The target is a DUF192 domain-containing protein from Halomonas: MGYKSGKIYNLNSNEVLFSQSVCPEGFLARLRGLQWRAELNEDQAWWFRSCNSVHTFGMKFSLDVIHLSDNGMIIKIDEHIKKRRISFSSKGSTVVEIKAGLAASKGLKCGIFLGWSNA

The starting design is a 93-residue minibinder: EEDVDIHIKKEDDEDRVFIFLGDGKLLIELVIKKDDDGDLSLYLDVEFDEDYVDEDNVFIYVENVSLDGDTATLRLYIEVNGEIYVFTITLEL

A model of the two together, with the target as the first chain:
């Protein structure tokens, strides 16, 4: 029960954005996150519930970091986050980590609503 | 357990938190400052003796970051060779 697989949707359009997504739910799974893992592909995202900050120590690749409010609205996007940085949003409730560049290429902006659906 | 030491240094416009583990063989430096938007800007550096720990056996997790006026609070988890250390850090910026 350390991970759930699922899909992330754009709730405004019902488009599936990331079909091979992971929601870490176990403490150890959440602690370790993406550190030392292989780079995400275009269909993969990590959905961190109850989370308002992400750091890039141990990341082997660049990320876009999306902060969601408690109703799933995008409130902050840090694109191409630099190594050894912490992305933080004091009003954030969920963090979505995706391959760098995909926020722009998929047209994600503040005000768009994202949702999670279990696989 | 008794190998943990924490120091906080306040510099002009930033605070630095130094966490020493393994009798000083693993050092975690967290730099915290208020950015131009009034939000937090943070970065993290890690130095270690490779005889003490392999890099990919060090995991760091930062959560519950909050800023109330000039007071920043965060919870920091550090896993080293499977052992987990937890810190709650409160800083006046």
């Amino acid at each position: 029960m350390g991970y759930k697989s699922g899909k992330i949707y754009n709730l405004n359009s019902n488009e599936v954005l990331f079909s091979q997504s992971v929601c870490p739910e176990g403490f150890l799974a959440r602690l370790r996150g993406l550190q030392w893992r292989a780079e995400l592909n275009e269909d993969q995202a990590w959905w961190f519930r109850s989370c308002n900050s992400v750091h890039t120590f141990g990341m082997k690749f660049s990320l876009d970091v999306i902060h969601l409010s408690d109703n799933g609205m995008i409130i902050k996007i840090d694109e191409h986050i630099k190594k050894r940085r912490i992305s933080f949003s004091s009003k954030g409730s969920t963090v979505v980590e995706i391959k760098a560049g995909l926020a722009a290429s998929k047209g994600l902006k503040c005000g768009i609503f994202l949702g999670w659906s279990n696989a | 357990e008794e190998d943990v030491d924490i120091h906080i240094k306040k510099e002009d416009d930033e605070d630095r938190v130094f966490i020493f583990l393994g009798d000083g063989k693993l050092l975690i430096e967290l730099v915290i400052k208020k950015d131009d938007d009034g939000d937090l800007s943070l970065y993290l550096d890690v130095e270690f003796d490779e005889d003490y720990v392999d890099e990919d056996n060090v995991f760091i997790y930062v959560e519950n970051v909050s800023l109330d006026g000039d007071t920043a609070t965060l919870r920091l988890y550090i896993e080293v060779n499977g052992e987990i250390y937890v810190f709650t850090i409160t800083l006046e910026l």

The target's site combines helical residues (Phe27, Leu28, Arg30, Leu31, Arg32) with loops carrying Gln35, Trp36, Asn52, Ser53, His55, Phe57 and much of the stretch from Arg84 to Ser90. The binder meets it mainly through its fourth and fifth strands. All structures and binding outcomes here are computed from modeled complexes, not measured. Each mutant is built on the reference, the best design so far, and compared with it. Swaps are always in the binder.

Q: Would you keep the mutant with Val58 to Pro and Glu63 to Asp, or drop it?

A: Drop it; predicted binding suffers, and no reliable complex emerges. Val58 makes a backbone hydrogen bond to the target's Trp36 and rests against its Phe57, while Glu63 only grazes target Ser53. Proline lacks a backbone NH and fits strands poorly, making it the likelier cause.

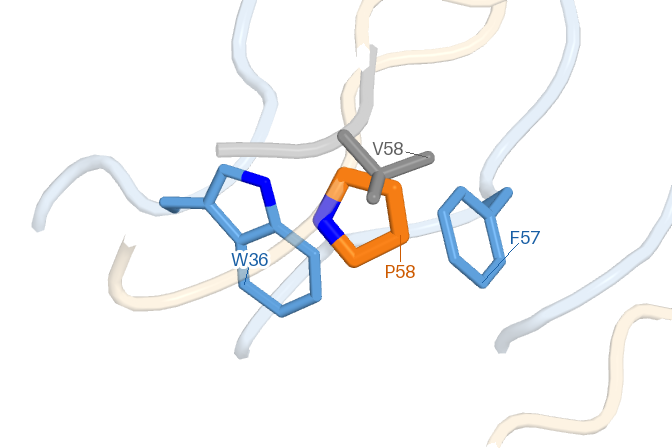
Val58 to Pro near Trp36 and Phe57, with the old side chain gray, the new one orange and target residues blue. The close-ups each come from a single predicted structure, whose polar contacts are dashed; the description keeps to bonds found in a majority of the models.

Q: Would Glu55 to Asp, Tyr77 to Ala and Ile84 to Val disrupt binding?

A: Yes, the model predicts disruption and cannot place the binder with confidence. Glu55 lies against target Trp36, while Tyr77 and Ile84 both cover the target's Phe27 and Leu31. Shrinking that pair may leave the hydrophobic patch exposed.

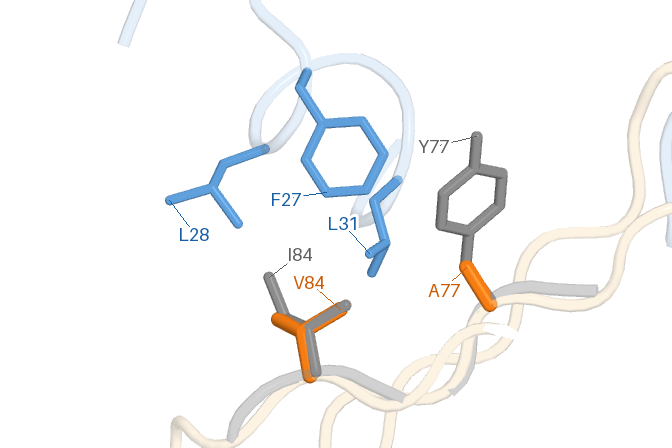
Ile84 to Val and Tyr77 to Ala beside target Phe27, Leu28 and Leu31.

Q: Do Leu44 to Ile, Asp45 to Gly and Glu79 to Gln reduce binding?

A: Yes, predicted binding falls, and the pose is uncertain. Leu44 touches target His55 and pairs backbones with target Arg84. Asp45 and Glu79 form salt bridges to the target's Arg84 and Arg32, so losing both negative charges plausibly hurts.

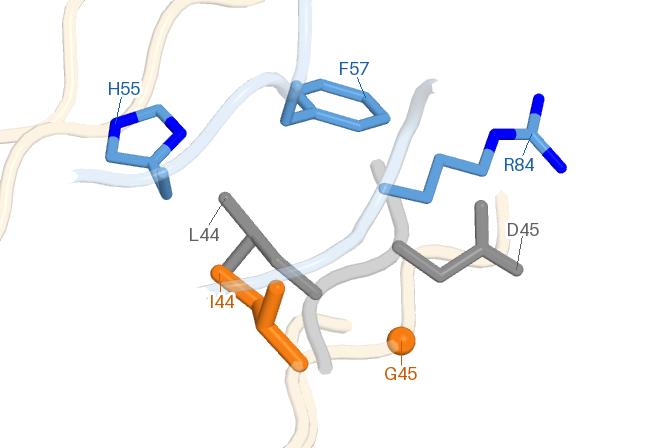
Leu44 to Ile and Asp45 to Gly near target His55, Phe57 and Arg84.

Q: With Leu42 to Glu, Phe59 to Val and Glu79 to Asp, is the binder stronger or weaker?

A: Weaker, by prediction, with no dependable pose. Glutamate puts a charge where Leu42 meets the target's greasy Ile86. Valine probably cannot span target Leu31, Arg32, Gln35 and Trp36 as Phe59 does, and the acid facing Arg32 gets shorter too.

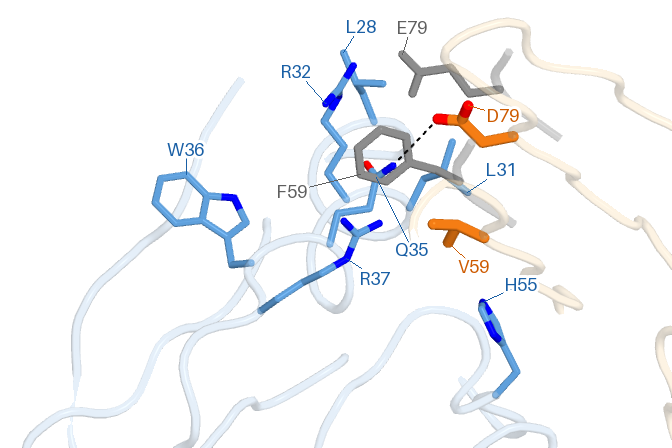
Phe59 to Val and Glu79 to Asp around target Leu31, Arg32, Gln35 and Trp36.

Q: Would you keep or drop Tyr43 to Val with Tyr61 to Met?

A: Drop it; expected binding declines, and the docking is unclear. Tyr43 lies along the target's Arg84 and Arg85. Tyr61 hydrogen-bonds to target Arg30 and touches Leu31. Both new side chains are smaller and nonpolar, and either could be responsible.

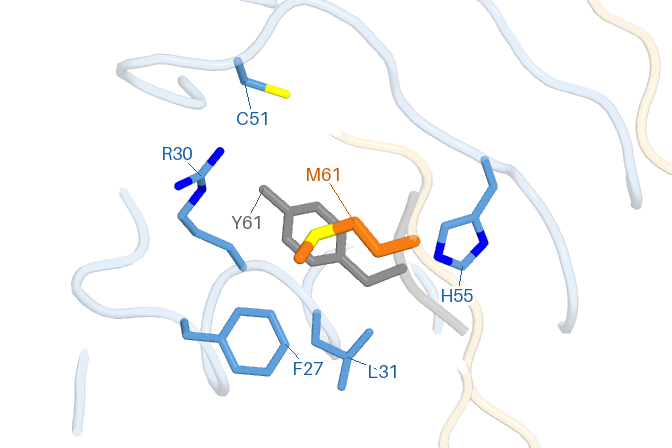
Tyr61 to Met near target Phe27, Arg30 and Leu31.

Q: Would Ser41 to Ala and Glu79 to Val disrupt binding?

A: Yes, in the prediction, which settles on no trustworthy arrangement. Ser41 has no lasting contact with the target, so suspicion falls on Val79, which cannot form the salt bridge to target Arg32.

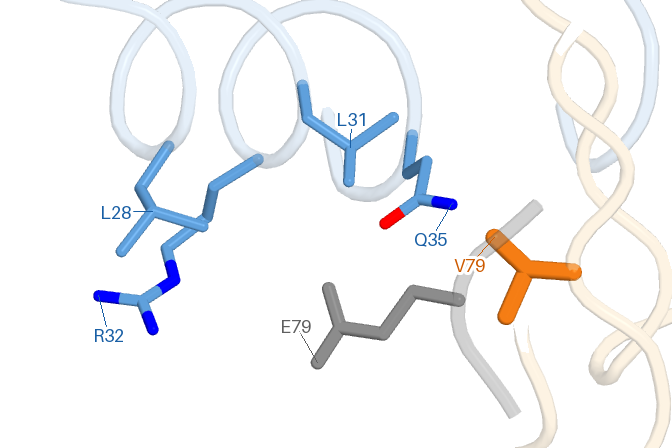
Glu79 to Val beside target Leu28, Leu31 and Arg32.

Q: Do Asp39 to His and Val58 to Met reduce binding?

A: Yes, computed binding drops, and the binder's position is in doubt. Asp39 only brushes the target's Lys76 and Phe88. Methionine is longer than Val58 and might crowd target Phe57, though that is a guess without a reliable structure.

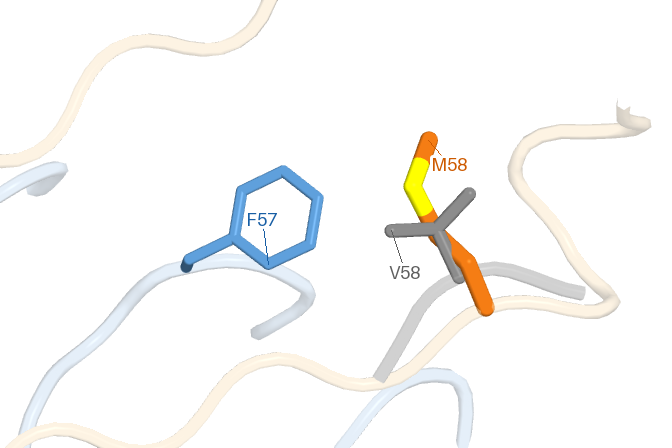
Val58 to Met beside target Phe57, with the mutant overlaid on the earlier design's pose.

Q: With Asp56 to Ser, Tyr61 to Arg and Asn64 to Val, is the binder stronger or weaker?

A: Much stronger, the model predicts, and this becomes the reference. Ser56 touches target Trp36 as Asp56 did. Arg61 gives up tyrosine's hydrogen bond and lies against the target's Arg30 and Leu31, despite the like charge of Arg30.

Asn64 hardly reached target Asn52, but Val64 bonds to it through the backbone and sits against target Phe88. It takes over both roles from binder Val65, which also leaves target Ser53. The binder's Asp45, Val62 and Glu79 gain packing against target Arg84, Ile86 and Leu31, respectively. Valine may seat the strand better, but no swap can be credited alone.

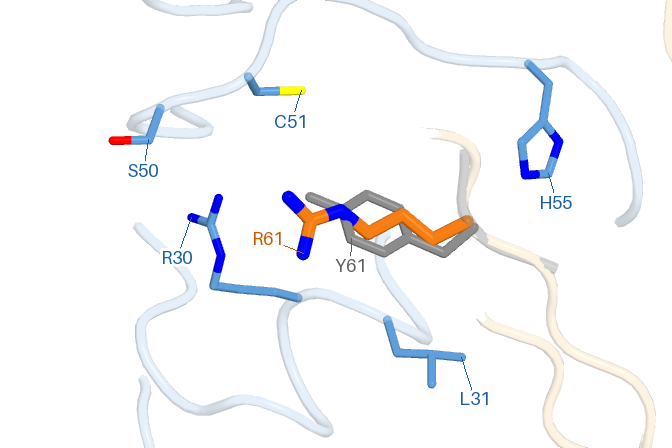
Tyr61 to Arg near target Arg30, Leu31 and His55.

Q: Would you keep or drop Gly22 to Asn with Phe59 to Tyr?

A: Drop it; modeled binding suffers. Position 22 stays off the interface, and Tyr59 keeps phenylalanine's target partners, Leu31, Arg32, Gln35 and Trp36. The binder gains contacts with target His55 and Phe57, but Leu42 and Leu44 lose their backbone bonds to target Ile86 and Arg84. That loosened pairing may explain the decline.

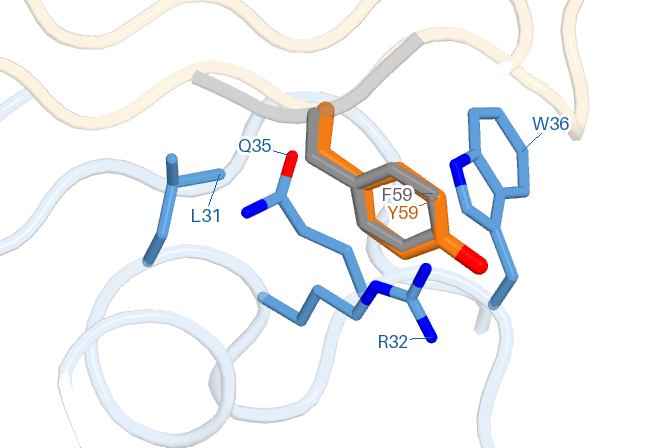
Phe59 to Tyr among target Leu31, Arg32, Gln35 and Trp36.

Q: Would Leu42 to Ile and Phe48 to Tyr disrupt binding?

A: Yes, binding is predicted to weaken. Ile42 still touches target Ile86 but loses leucine's backbone bond to it and its contact with target Phe88. Branching close to the backbone may fit poorly here. Neither residue at position 48 engages the target consistently.

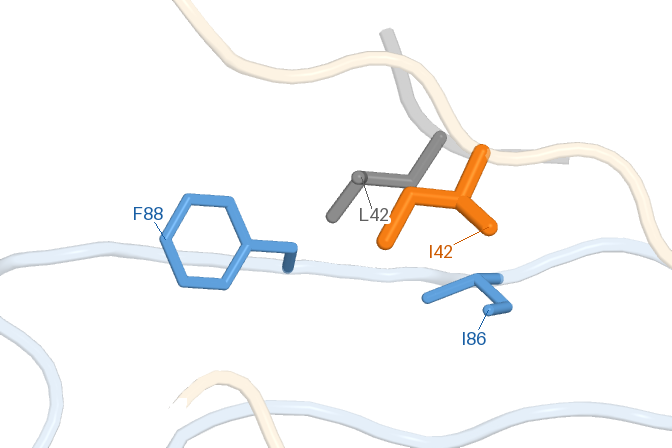
Leu42 to Ile beside target Ile86 and Phe88.

Q: Do Ser41 to Asp and Ile60 to Leu reduce binding?

A: No, they increase predicted binding, and both enter the reference. Position 41 still has no regular partner. Leu60, like isoleucine, makes backbone bonds to the target's Gln35 and His55 and leans on its Phe57. Binder Glu79 slips off target Leu31. These contacts do not explain the gain.

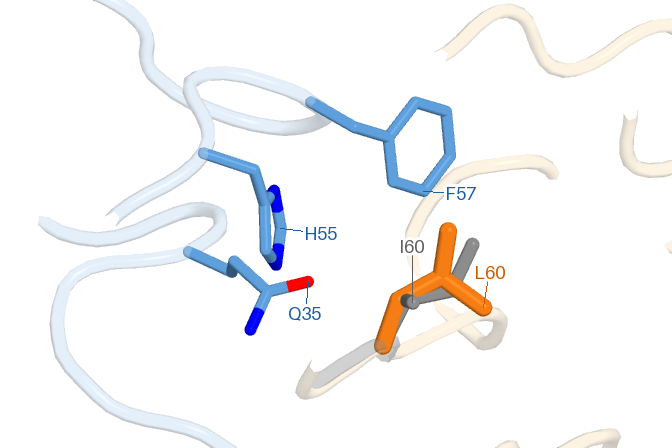
Ile60 to Leu near target Gln35, His55 and Phe57.

Q: With Asp45 to Glu and Val64 to Leu, is the binder stronger or weaker?

A: Far weaker, as modeled. Glu45 keeps the salt bridge to target Arg84 but no longer nestles against it. Leu64 still reaches target Phe88 but loses the backbone bond to Asn52, and binder Leu42 loses its bond to target Ile86. The longer side chains may push the backbones apart.

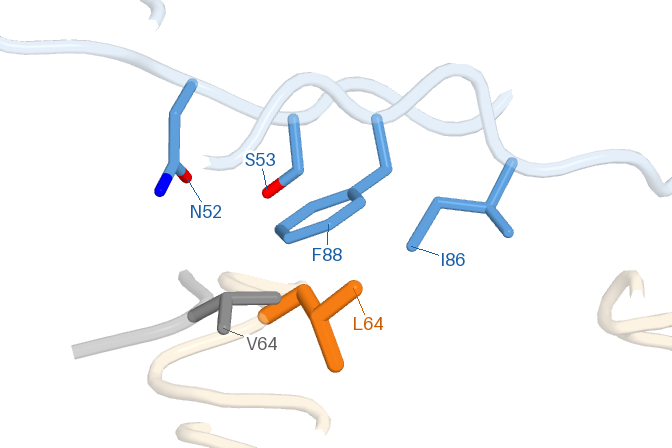
Val64 to Leu near target Asn52, Ser53, Ile86 and Phe88.

Q: Would you keep or drop Glu55 to Asp, Phe59 to His and Glu79 to Ala?

A: Drop it; predicted binding worsens. Asp55 adds a backbone bond to target Trp36, though binder Ser56 loses touch with that ring. His59 keeps phenylalanine's neighbors but is more polar. Ala79 trades the salt bridge with target Arg32 for contact with Leu31, probably a poor exchange.

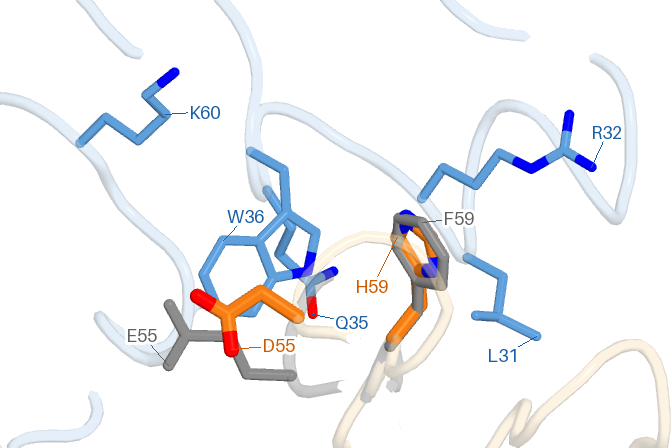
Phe59 to His and Glu55 to Asp around target Leu31, Arg32, Gln35 and Trp36.

Q: Would Leu44 to Lys and Glu55 to Ala disrupt binding?

A: Yes, severely, according to the model, which finds no convincing pose. Leu44 packs against target His55 and Ile86, where lysine would likely bury a positive charge near target Arg84. Alanine also offers target Trp36 less surface than Glu55 does.

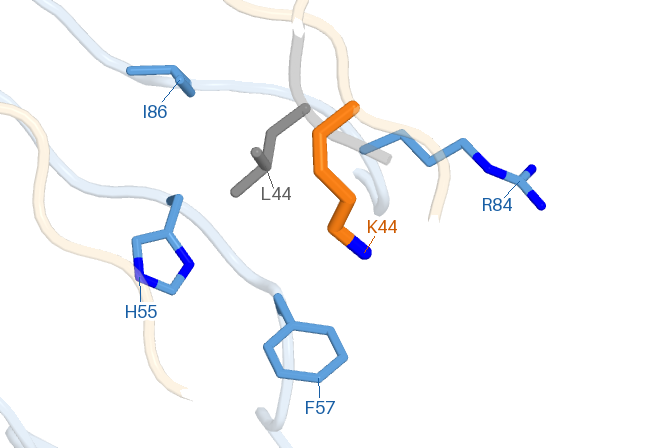
Leu44 to Lys near target His55, Phe57, Arg84 and Ile86, with the mutant overlaid on the earlier design's pose.

Q: Do Leu44 to Val and Val46 to Ile reduce binding?

A: Yes, predicted binding falls sharply. Val44 keeps its backbone bond to target Arg84 but leaves His55 and Ile86 for Phe57. Ile46 stays on target Phe57 and adds a backbone bond to Arg84. Other contacts appear too, while binder Leu42 loses target Phe88 and binder Ile84 loses target Leu31. Valine may be too short to fill leucine's space.

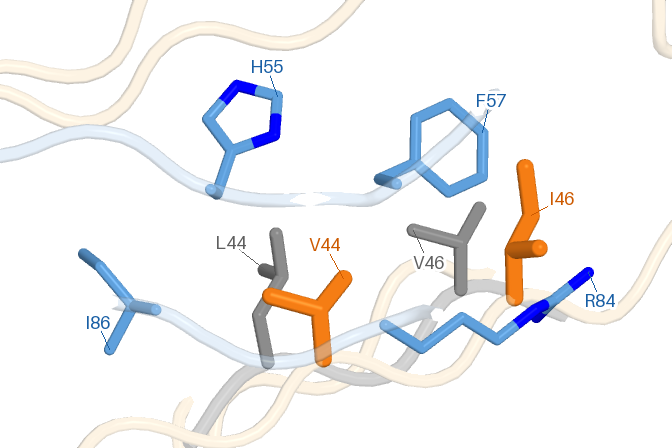
Leu44 to Val and Val46 to Ile near target His55, Phe57, Arg84 and Ile86.

Q: With Asp39 to Ser and Glu79 to Asp, is the binder stronger or weaker?

A: Much weaker, by prediction. In the current reference, Asp39 rests on target Phe88 and hydrogen-bonds to Ser90, and serine does neither. Asp79 retains the salt bridge to target Arg32 and adds contact with Leu31, which points tentatively to position 39 as the cause.

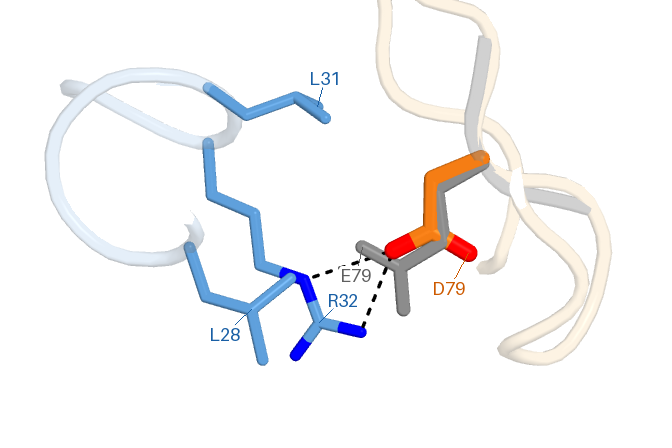
Glu79 to Asp beside target Leu28, Leu31 and Arg32.

Q: Would you keep or drop Phe59 to Tyr with Leu60 to Ile?

A: Drop it; computed binding suffers badly. Tyr59 still meets the target's Leu31, Arg32, Gln35 and Trp36, and Ile60 keeps leucine's backbone bonds and its contact with target Phe57. The contacts offer no explanation, although the result agrees with the earlier mutants carrying Tyr59 or Leu60.

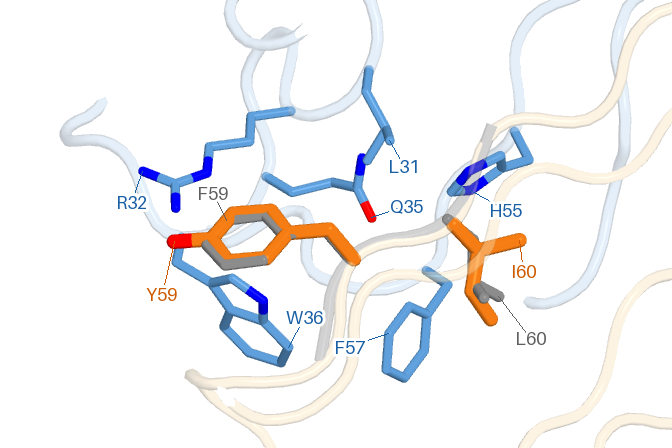
Phe59 to Tyr and Leu60 to Ile around target Leu31, Gln35, Trp36, His55 and Phe57.

Q: Would Leu42 to Met and Phe48 to Leu disrupt binding?

A: No, they enhance predicted binding, and both are carried forward. Met42 preserves the backbone bond to target Ile86 and the packing against Ile86 and Phe88, while position 48 stays off the interface. Flexible methionine may fit more snugly, but the unchanged contacts cannot say which swap helps.

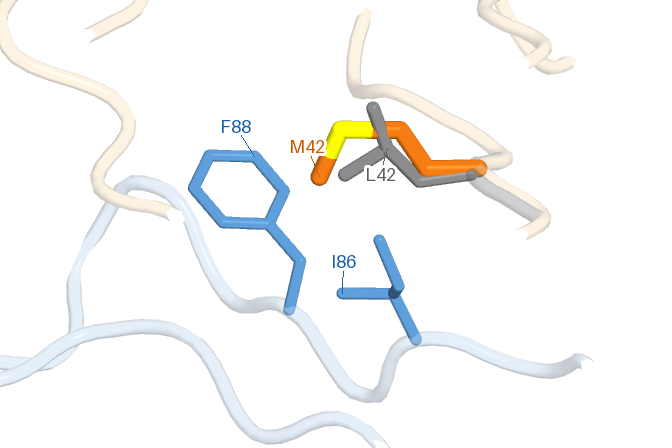
Leu42 to Met beside target Ile86 and Phe88.

That mutant is the best overall, with a confidently modeled interface and far better predicted binding than the start. It carries the new residues Asp41, Met42, Leu48, Ser56, Leu60, Arg61 and Val64: EEDVDIHIKKEDDEDRVFIFLGDGKLLIELVIKKDDDGDLDMYLDVELDEDYVDESNVFLRVEVVSLDGDTATLRLYIEVNGEIYVFTITLEL

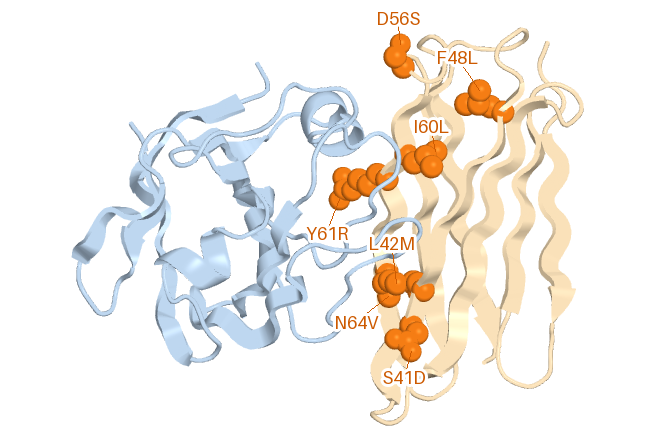
The final complex, with the target pale blue, the binder pale orange and side chains that differ from the start as orange spheres.

What does this target want? Every mutant combines swaps, so single-position preferences are inferences. The predictions favor two binder strands held by backbone hydrogen bonds: positions 42 and 44 to target Ile86 and Arg84, and positions 58, 60, 62 and 64 to target Trp36, Gln35, His55, Ser53 and Asn52.

Along those strands, they favor well-fitted hydrophobic side chains: Met42, Leu44 and Val64 against the target's His55, Ile86 and Phe88, and Val46, Val58 and Leu60 against its Phe57. Binder Phe59 suits the surface by target Trp36, while Tyr77 and Ile84 cover the target's Phe27 and Leu31, with Arg61 tolerated beside its Arg30. Acids are favored at binder Asp39, Asp45 and Glu79, facing target Ser90, Arg84 and Arg32.

The predictions discourage charged or beta-branched residues at binder positions 42 and 44, proline at 58, leucine at 64, a smaller or more polar residue at 59, trimming 77 and 84, and removing those acids.